Shaping a nanobody against a DUF6984 family protein

A tryptophan lies on a strand of the target, its broad aromatic ring sharing the binding site with valines, acidic side chains and a few basic ones. The target is a DUF6984 family protein from Acetobacteraceae, and the binder is a nanobody. Every structure and outcome here is a prediction, with no binding measurement behind it.

Target sequence: MRIINNYELYFCKILYSAIPMSMDVSGNQFVWVVNQEMGSIRADYCTIYSPVHAVSTCETKDIDETPVVITLLLTKKNKFGELDFWKVNDEPIKNFFYLMENVEGSKNR

Starting nanobody: EVQLVESGGGVVQPGGSLRLSCAASGFTVSDYLMYWYRQAAGIERELIASIGLFGSIYYVDSVKGRFTISRDNSENTMYLQMNSLRAEDTGLYYCAKDGLGDEYTSGVRREELLVWGQGTLVTVSS

The predicted pose of the binder on its target:
Amino acid sequence: MRIINNYELYFCKILYSAIPMSMDVSGNQFVWVVNQEMGSIRADYCTIYSPVHAVSTCETKDIDETPVVITLLLTKKNKFGELDFWKVNDEPIKNFFYLMENVEGSKNR
Amino acid sequence: EVQLVESGGGVVQPGGSLRLSCAASGFTVSDYLMYWYRQAAGIERELIASIGLFGSIYYVDSVKGRFTISRDNSENTMYLQMNSLRAEDTGLYYCAKDGLGDEYTSGVRREELLVWGQGTLVTVSS
């Protein structure tokens, strides 16, 4: 368990901007890394079994040009639940800072 | 109900071309990350191409320059144009939709959340 980092907050800001809800995650948020290869995180008040639902998605690319899809998921109470990173070829993400440079957009789901 | 129906498979000689279609219902194709996979006999399904919500495109190296993924939003259909076909391209071709949906647990692999079509058979024979 650790505090949320700057690139994770960056993507949360982008993804929350596409939905009508106020961002309820800050630099003080404790998180679990729930996927080591992709770096997906959950809020500390979630377990891996806590239900979450997708509300916003953006698209970027890794340094090897492979698309990475990043999804914001909320709890049933509409609190920050999960930030999901998915590289489309199922390989580990090589450079998380590079992901911030190539954001293609964000979309409400 | 979400459904994906592939078509356009068949028998073709090496060097030939085929165009596969993935007709979607129950959702809008342009709102989701969409995929083409193929499966040769005795092998796990292989991702070969994807097209993103904002138009980003991925190809596996073995098909780059030969295959083209596209979509037509007016027909709610995704396509795979396959040129310069080789014997090793033989297999069952599936389209798939990103199924990351209303609720899930992170203990389930993202691939298990995909929504699949029934597949269309491509045979490249000399």
């Amino acid at each position: 368990m650790r505090i949320i980092n700057n690139y994770e907050l960056y993507f949360c800001k982008i993804l929350y901007s596409a939905i009508p809800m106020s961002m309820d995650v800050s630099g003080n948020q404790f998180v679990w890394v729930v996927n080591q290869e992709m770096g997906s995180i959950r809020a500390d008040y979630c377990t891996i079994y806590s239900p979450v639902h997708a509300v916003s998605t953006c698209e970027t690319k890794d340094i090897d040009e492979t698309p990475v899809v990043i999804t914001l998921l909320l709890t049933k109470k509409n609190k920050f639940g999960e930030l999901d990173f998915w590289k489309v070829n199922d390989e580990p993400i090589k450079n998380f800072f590079y992901l911030m440079e190539n954001v293609e957009g964000s979309k409400n789901r | 109900e979400v459904q994906l129906v592939e078509s356009g498979g068949g028998v073709v000689q090496p060097g030939g071309s085929l165009r596969l279609s993935c007709a979607a219902s129950g959702f809008t194709v342009s709102d989701y990350l969409m995929y083409w996979y193929r499966q040769a006999a005795g092998i796990e399904r292989e991702l070969i191409a994807s097209i993103g919500l904002f138009g980003s495109i991925y190809y596996v190296d073995s098909v780059k320059g030969r295959f083209t993924i596209s979509r037509d939003n007016s027909e709610n259909t995704m396509y795979l144009q396959m040129n310069s076909l080789r014997a090793e391209d033989t297999g069952l071709y599936y389209c798939a939709k990103d199924g990351l949906g209303d609720e899930y647990t992170s203990g389930v692999r993202r691939e298990e959340l995909l929504v699949w079509g029934q597949g269309t058979l491509v045979t490249v024979s000399s």

Residues are numbered sequentially along each chain, not by an antibody scheme. The nanobody meets the target mainly through its loops CDR1, CDR2 and CDR3. Each candidate carries script-chosen substitutions in the nanobody and is compared with the incumbent, the best design so far.

Q: What does Leu33Ile, which moves a side-chain branch in CDR1, do to the starting design?

A: The candidate ranks lower. Leucine rests against target Val69 and Val88, whereas isoleucine meets target Val69 and Glu59. The hydrogen bonds from binder Tyr35 to target Trp86 and from the binder's Phe54 backbone to target Glu59 also disappear. Branching nearer the backbone may shift the surrounding fit.

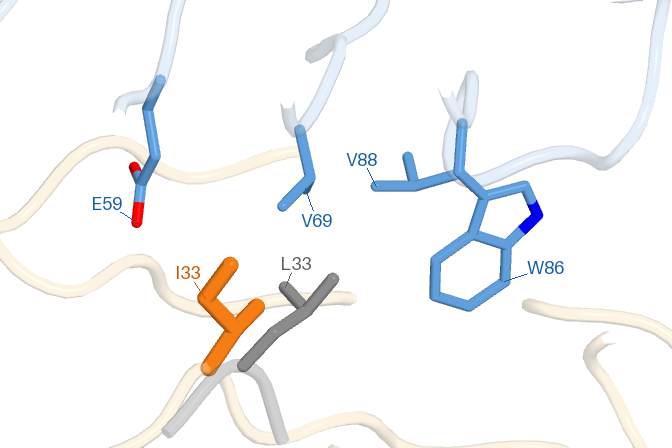
Leu33Ile, with the old side chain gray, the new one orange, and target Glu59, Val69, Trp86 and Val88 blue. Dashes in these pictures mark polar contacts in a single prediction; the discussion ignores those that don't recur across predictions.

Q: How does Asp31Gln, also in CDR1, fare?

A: Computed binding goes down. Aspartate forms a salt bridge with target Lys107, while glutamine finds no lasting partner. A neutral amide can make hydrogen bonds but cannot balance the lysine's charge, which probably explains the loss.

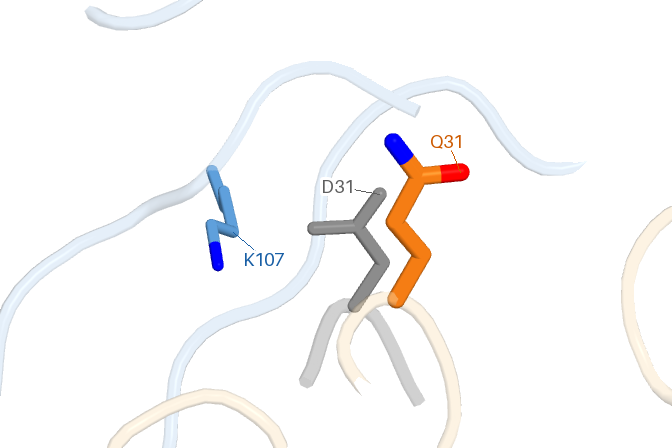
Asp31Gln beside target Lys107.

Q: What happens when Leu33Arg in CDR1 comes with Leu100Trp and Arg110Gly in CDR3?

A: The modelled interaction gets stronger, and this candidate becomes the incumbent. Binder Arg33 leaves the valines for a salt bridge with target Glu59 and contact with target Pro67. Binder Trp100 keeps leucine's packing against target Thr71 and Leu73, extends it to Ala54 and Asp84, and hydrogen-bonds to Thr71, though a backbone bond to target Arg109 goes. Binder Gly110 gives up a salt bridge with target Asp84 and most contact with target Trp86. The new charge pair and larger ring plausibly help, but this comparison cannot divide the credit.

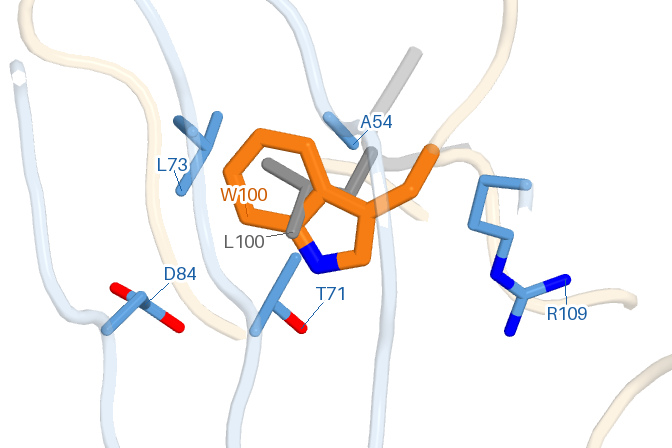
Leu100Trp among target Ala54, Thr71, Leu73, Asp84 and Arg109.

Q: Where does Arg33Ile leave this new incumbent?

A: The incumbent stays, because the candidate underperforms in silico. Isoleucine lies against target Glu59 and Val69, replacing arginine's salt bridge to that glutamate and its contact with target Pro67. With position 33 changed alone, the result suggests that pairing with the acidic group is worth more than covering it with hydrocarbon.

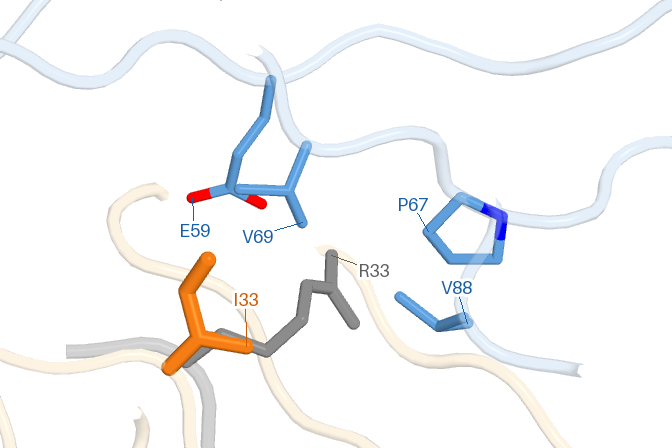
Arg33Ile with target Glu59, Pro67, Val69 and Val88.

Q: What follows from Tyr32Ala in CDR1?

A: Computed binding is essentially unchanged, and the incumbent keeps its tyrosine. The ring leans on target Arg109, while alanine has no persistent contact. That packing seems to contribute little, so being at the interface does not by itself make a residue important.

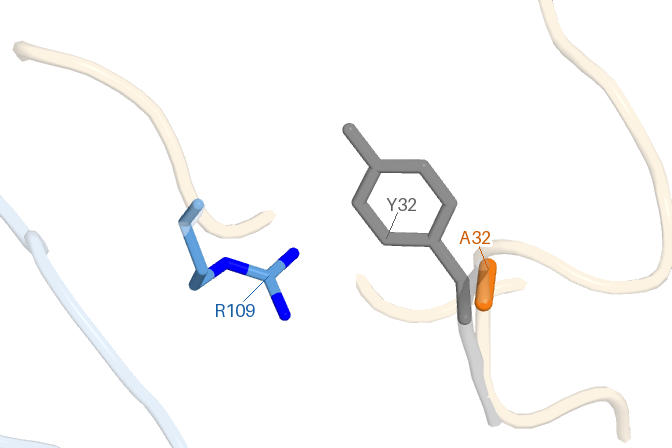
Tyr32Ala next to target Arg109.

Q: How do Asp31Glu, Arg33Ala and Tyr35Trp behave together in CDR1?

A: They rank far lower. Binder Glu31 keeps the negative charge but makes only a backbone hydrogen bond to target Lys107, in place of the salt bridge. Binder Ala33 hardly reaches target Glu59. Binder Trp35 retains tyrosine's contact with target Trp86 but not with Val88. The broken charge pairs are a likely cause, although the bulkier ring may share the blame.

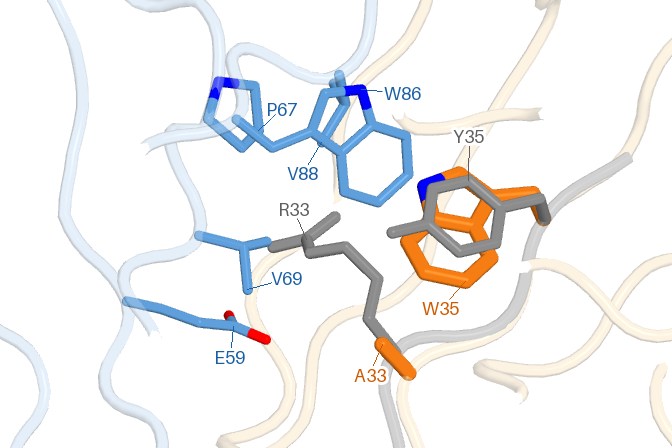
Tyr35Trp and Arg33Ala facing target Glu59, Pro67, Val69, Trp86 and Val88.

Q: What is the effect of Phe54Glu in CDR2?

A: It is predicted to destabilize the complex. Phenylalanine spreads over target Glu59, Glu104, Gly105 and Ser106. Glutamate touches only target Glu104, which also loses its hydrogen bond with binder Ser56. Reduced packing and a negative charge placed near acidic residues probably both count against it.

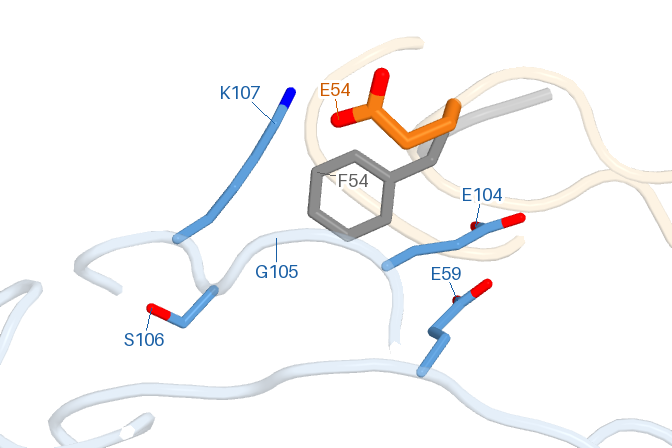
Phe54Glu with target Glu59 and the stretch from Glu104 to Lys107.

Q: What does Gly110Arg do by returning the starting residue to this CDR3 position?

A: Computed binding goes up, giving a new incumbent that retains Arg33 and Trp100. Glycine only grazes target Trp86 and Asp90, whereas arginine lies against the tryptophan, an arrangement that suits a flat, positively charged group. Its original salt bridge with target Asp84 does not return. Binder Tyr58, Glu103 and Thr105 also gain contact with target Val88, Pro51 and Tyr49, respectively, so the benefit may be spread across the interface. The earlier triple substitution apparently advanced despite its glycine.

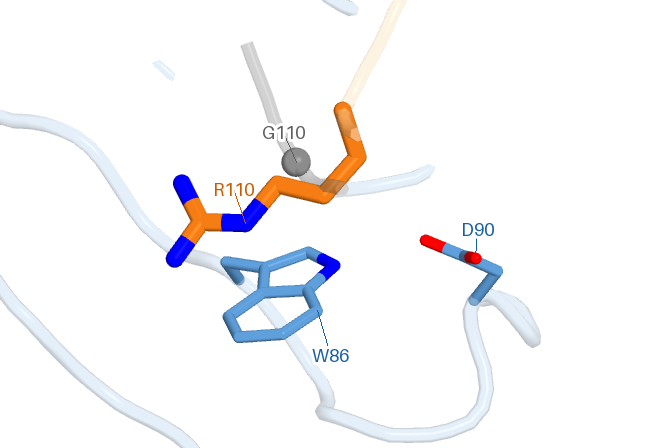
Gly110Arg near target Trp86 and Asp90.

Q: What comes of combining Asp31Asn and Tyr32Met in CDR1 with Gly52Val in CDR2?

A: The modelled interaction gets much weaker. Binder Asn31 loses aspartate's hold on target Lys107 and Arg109, and binder Met32 loses tyrosine's contact with that arginine. Binder Val52 presses against target Glu59, which glycine scarcely met. Since removing the tyrosine ring alone made little difference, the missing charge or the added bulk at position 52 is the likelier cause.

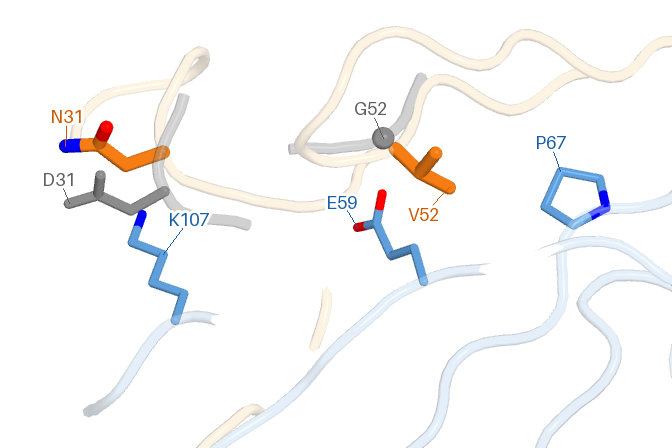
Asp31Asn and Gly52Val with target Glu59, Pro67 and Lys107.

Q: How does a candidate with Asp31Gln and Arg33Ser in CDR1 and Arg110Met in CDR3 compare?

A: It underperforms badly in silico. Binder Gln31 has just a backbone hydrogen bond to target Lys107, and binder Ser33 a hydrogen bond to target Glu59, each replacing a salt bridge. Binder Met110 still covers target Trp86, but without a charge. Neutral contacts appear to be poor replacements here, though the individual costs cannot be separated.

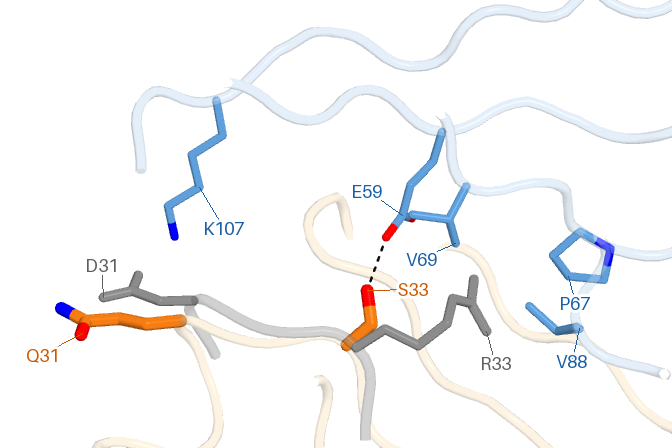
Arg33Ser and Asp31Gln alongside target Glu59, Pro67, Val69, Val88 and Lys107.

Q: What does Tyr104Asp do in CDR3?

A: The candidate ranks lower. Tyrosine nestles against target Val52 and Leu73, and its backbone hydrogen-bonds to that of Val52. Aspartate merely brushes the valine, and the backbone bond between binder Ser106 and target Ile48 goes too. The ring may help hold this stretch of loop where the main chains can pair.

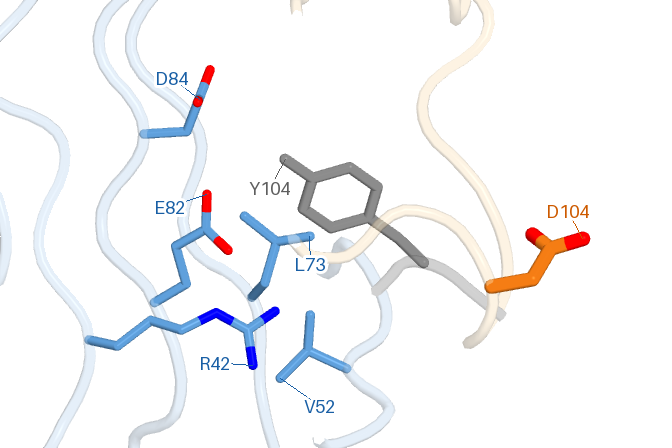
Tyr104Asp amid target Arg42, Val52, Leu73, Glu82 and Asp84.

Q: And Asp98Ser, near the start of the same loop?

A: Computed binding goes down sharply. Aspartate has only marginal contact with target Val69 and Trp86, and serine has none that lasts, so the direct contacts do not explain the size of the drop. One possibility is that the aspartate supports the shape of CDR3.

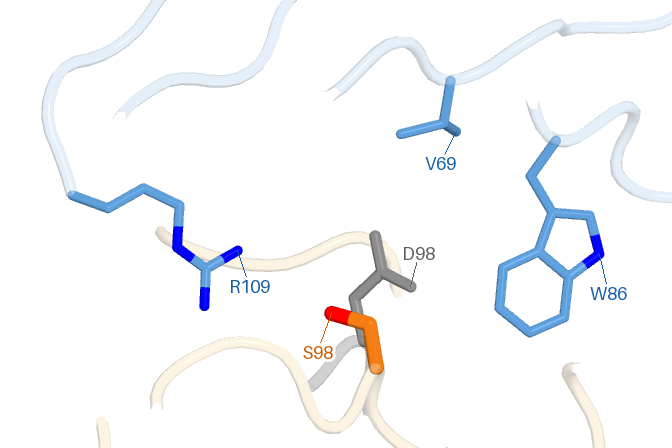
Asp98Ser with target Val69, Trp86 and Arg109.

Q: How does the complex respond to Arg110Trp in CDR3?

A: The substitution is predicted to destabilize it greatly. Like arginine, the new ring sits against target Trp86. It also hydrogen-bonds to target Asp84, while binder Trp100 loses contact with that residue. Losing a positive charge near the aspartate, or crowding binder Trp100, may outweigh the added bond.

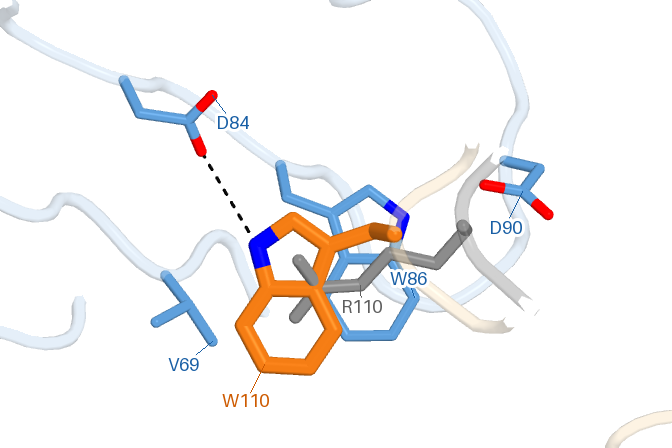
Arg110Trp beside target Val69, Asp84, Trp86 and Asp90.

Q: What does Arg33Ile do now that the incumbent has Arg110 back?

A: It ranks far lower. Isoleucine again trades the salt bridge with target Glu59 and contact with Pro67 for packing against target Glu59 and Val69. A new salt bridge between binder Asp98 and target Arg109 does not make up the difference. The preference for arginine thus holds in both backgrounds.

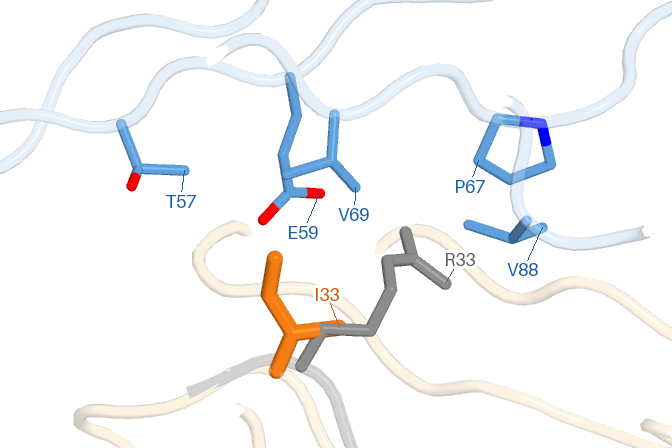
Arg33Ile among target Thr57, Glu59, Pro67, Val69 and Val88.

Q: What results from Tyr35Asp in CDR1?

A: The modelled interaction becomes far weaker. Tyrosine lies against target Trp86 and Val88, while aspartate makes no stable contact. A short, charged side chain probably leaves this nonpolar patch poorly covered and is itself costly to shield from water.

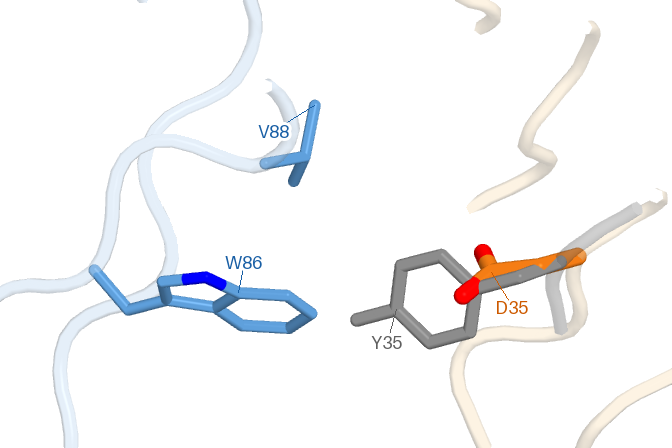
Tyr35Asp opposite target Trp86 and Val88.

Q: How does Asp31Pro play out in CDR1?

A: It underperforms in silico. Proline only skims target Lys107, losing both the salt bridge there and the backbone hydrogen bond to target Arg109. Its ring may constrain the loop, but the missing charge pair is the feature shared by every replacement tried at this position.

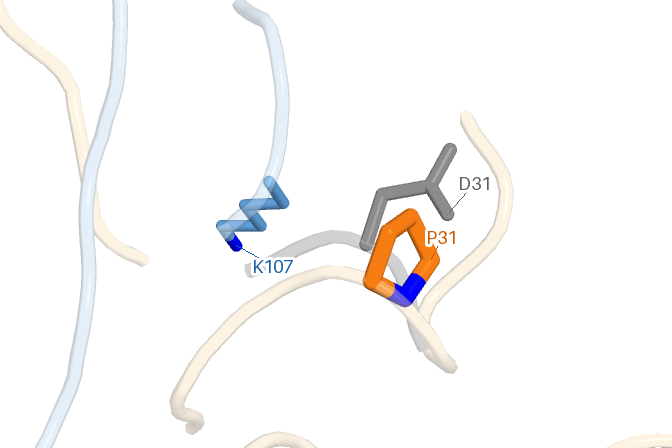
Asp31Pro near target Lys107.

Q: What happens when Glu111Arg reverses a charge in CDR3?

A: The candidate outperforms the incumbent in silico and replaces it. Glutamate has no regular partner, and in the starting design it sat near the like charge of target Asp90. Arginine forms a salt bridge with that aspartate and settles against target Trp86. Matching both the acid and the ring plausibly accounts for the gain, even though binder Tyr58 loses contact with target Val88.

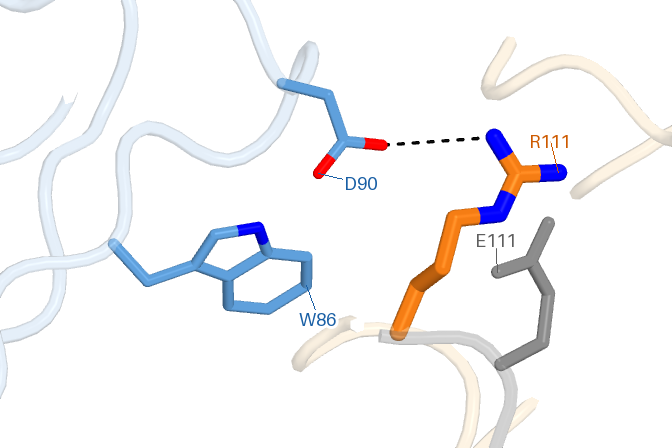
Glu111Arg with target Trp86 and Asp90.

This candidate is the best design overall and ranks far higher than the start in the predictions. It carries Leu33Arg, Leu100Trp and Glu111Arg, with position 110 back at its original arginine.

Final nanobody: EVQLVESGGGVVQPGGSLRLSCAASGFTVSDYRMYWYRQAAGIERELIASIGLFGSIYYVDSVKGRFTISRDNSENTMYLQMNSLRAEDTGLYYCAKDGWGDEYTSGVRRRELLVWGQGTLVTVSS

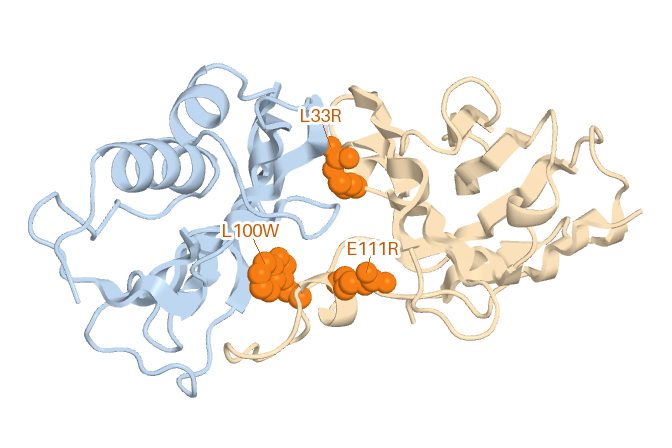
The whole final complex, with the target pale blue, the binder pale orange and the side chains that differ from the start as orange spheres.

The predictions favor a binder that answers this target's charges locally: Asp31 for target Lys107, Arg33 for target Glu59 and Arg111 for target Asp90. Around target Trp86, they favor binder Tyr35 together with arginines at 110 and 111.

They also favor aromatic side chains elsewhere, with binder Phe54 over target Glu104 to Ser106 and binder Tyr104 against target Val52 and Leu73. Binder Trp100 fits this pattern at target Thr71 and Leu73, although it is never tested alone. Binder Asp98 is worth keeping despite its faint contacts, whereas binder Tyr32 tolerates alanine.

The changes to avoid, on this computed evidence, are those that break the salt bridges at binder positions 31 and 33, put acids in place of the rings at 35, 54 or 104, or exchange Arg110 for glycine or tryptophan.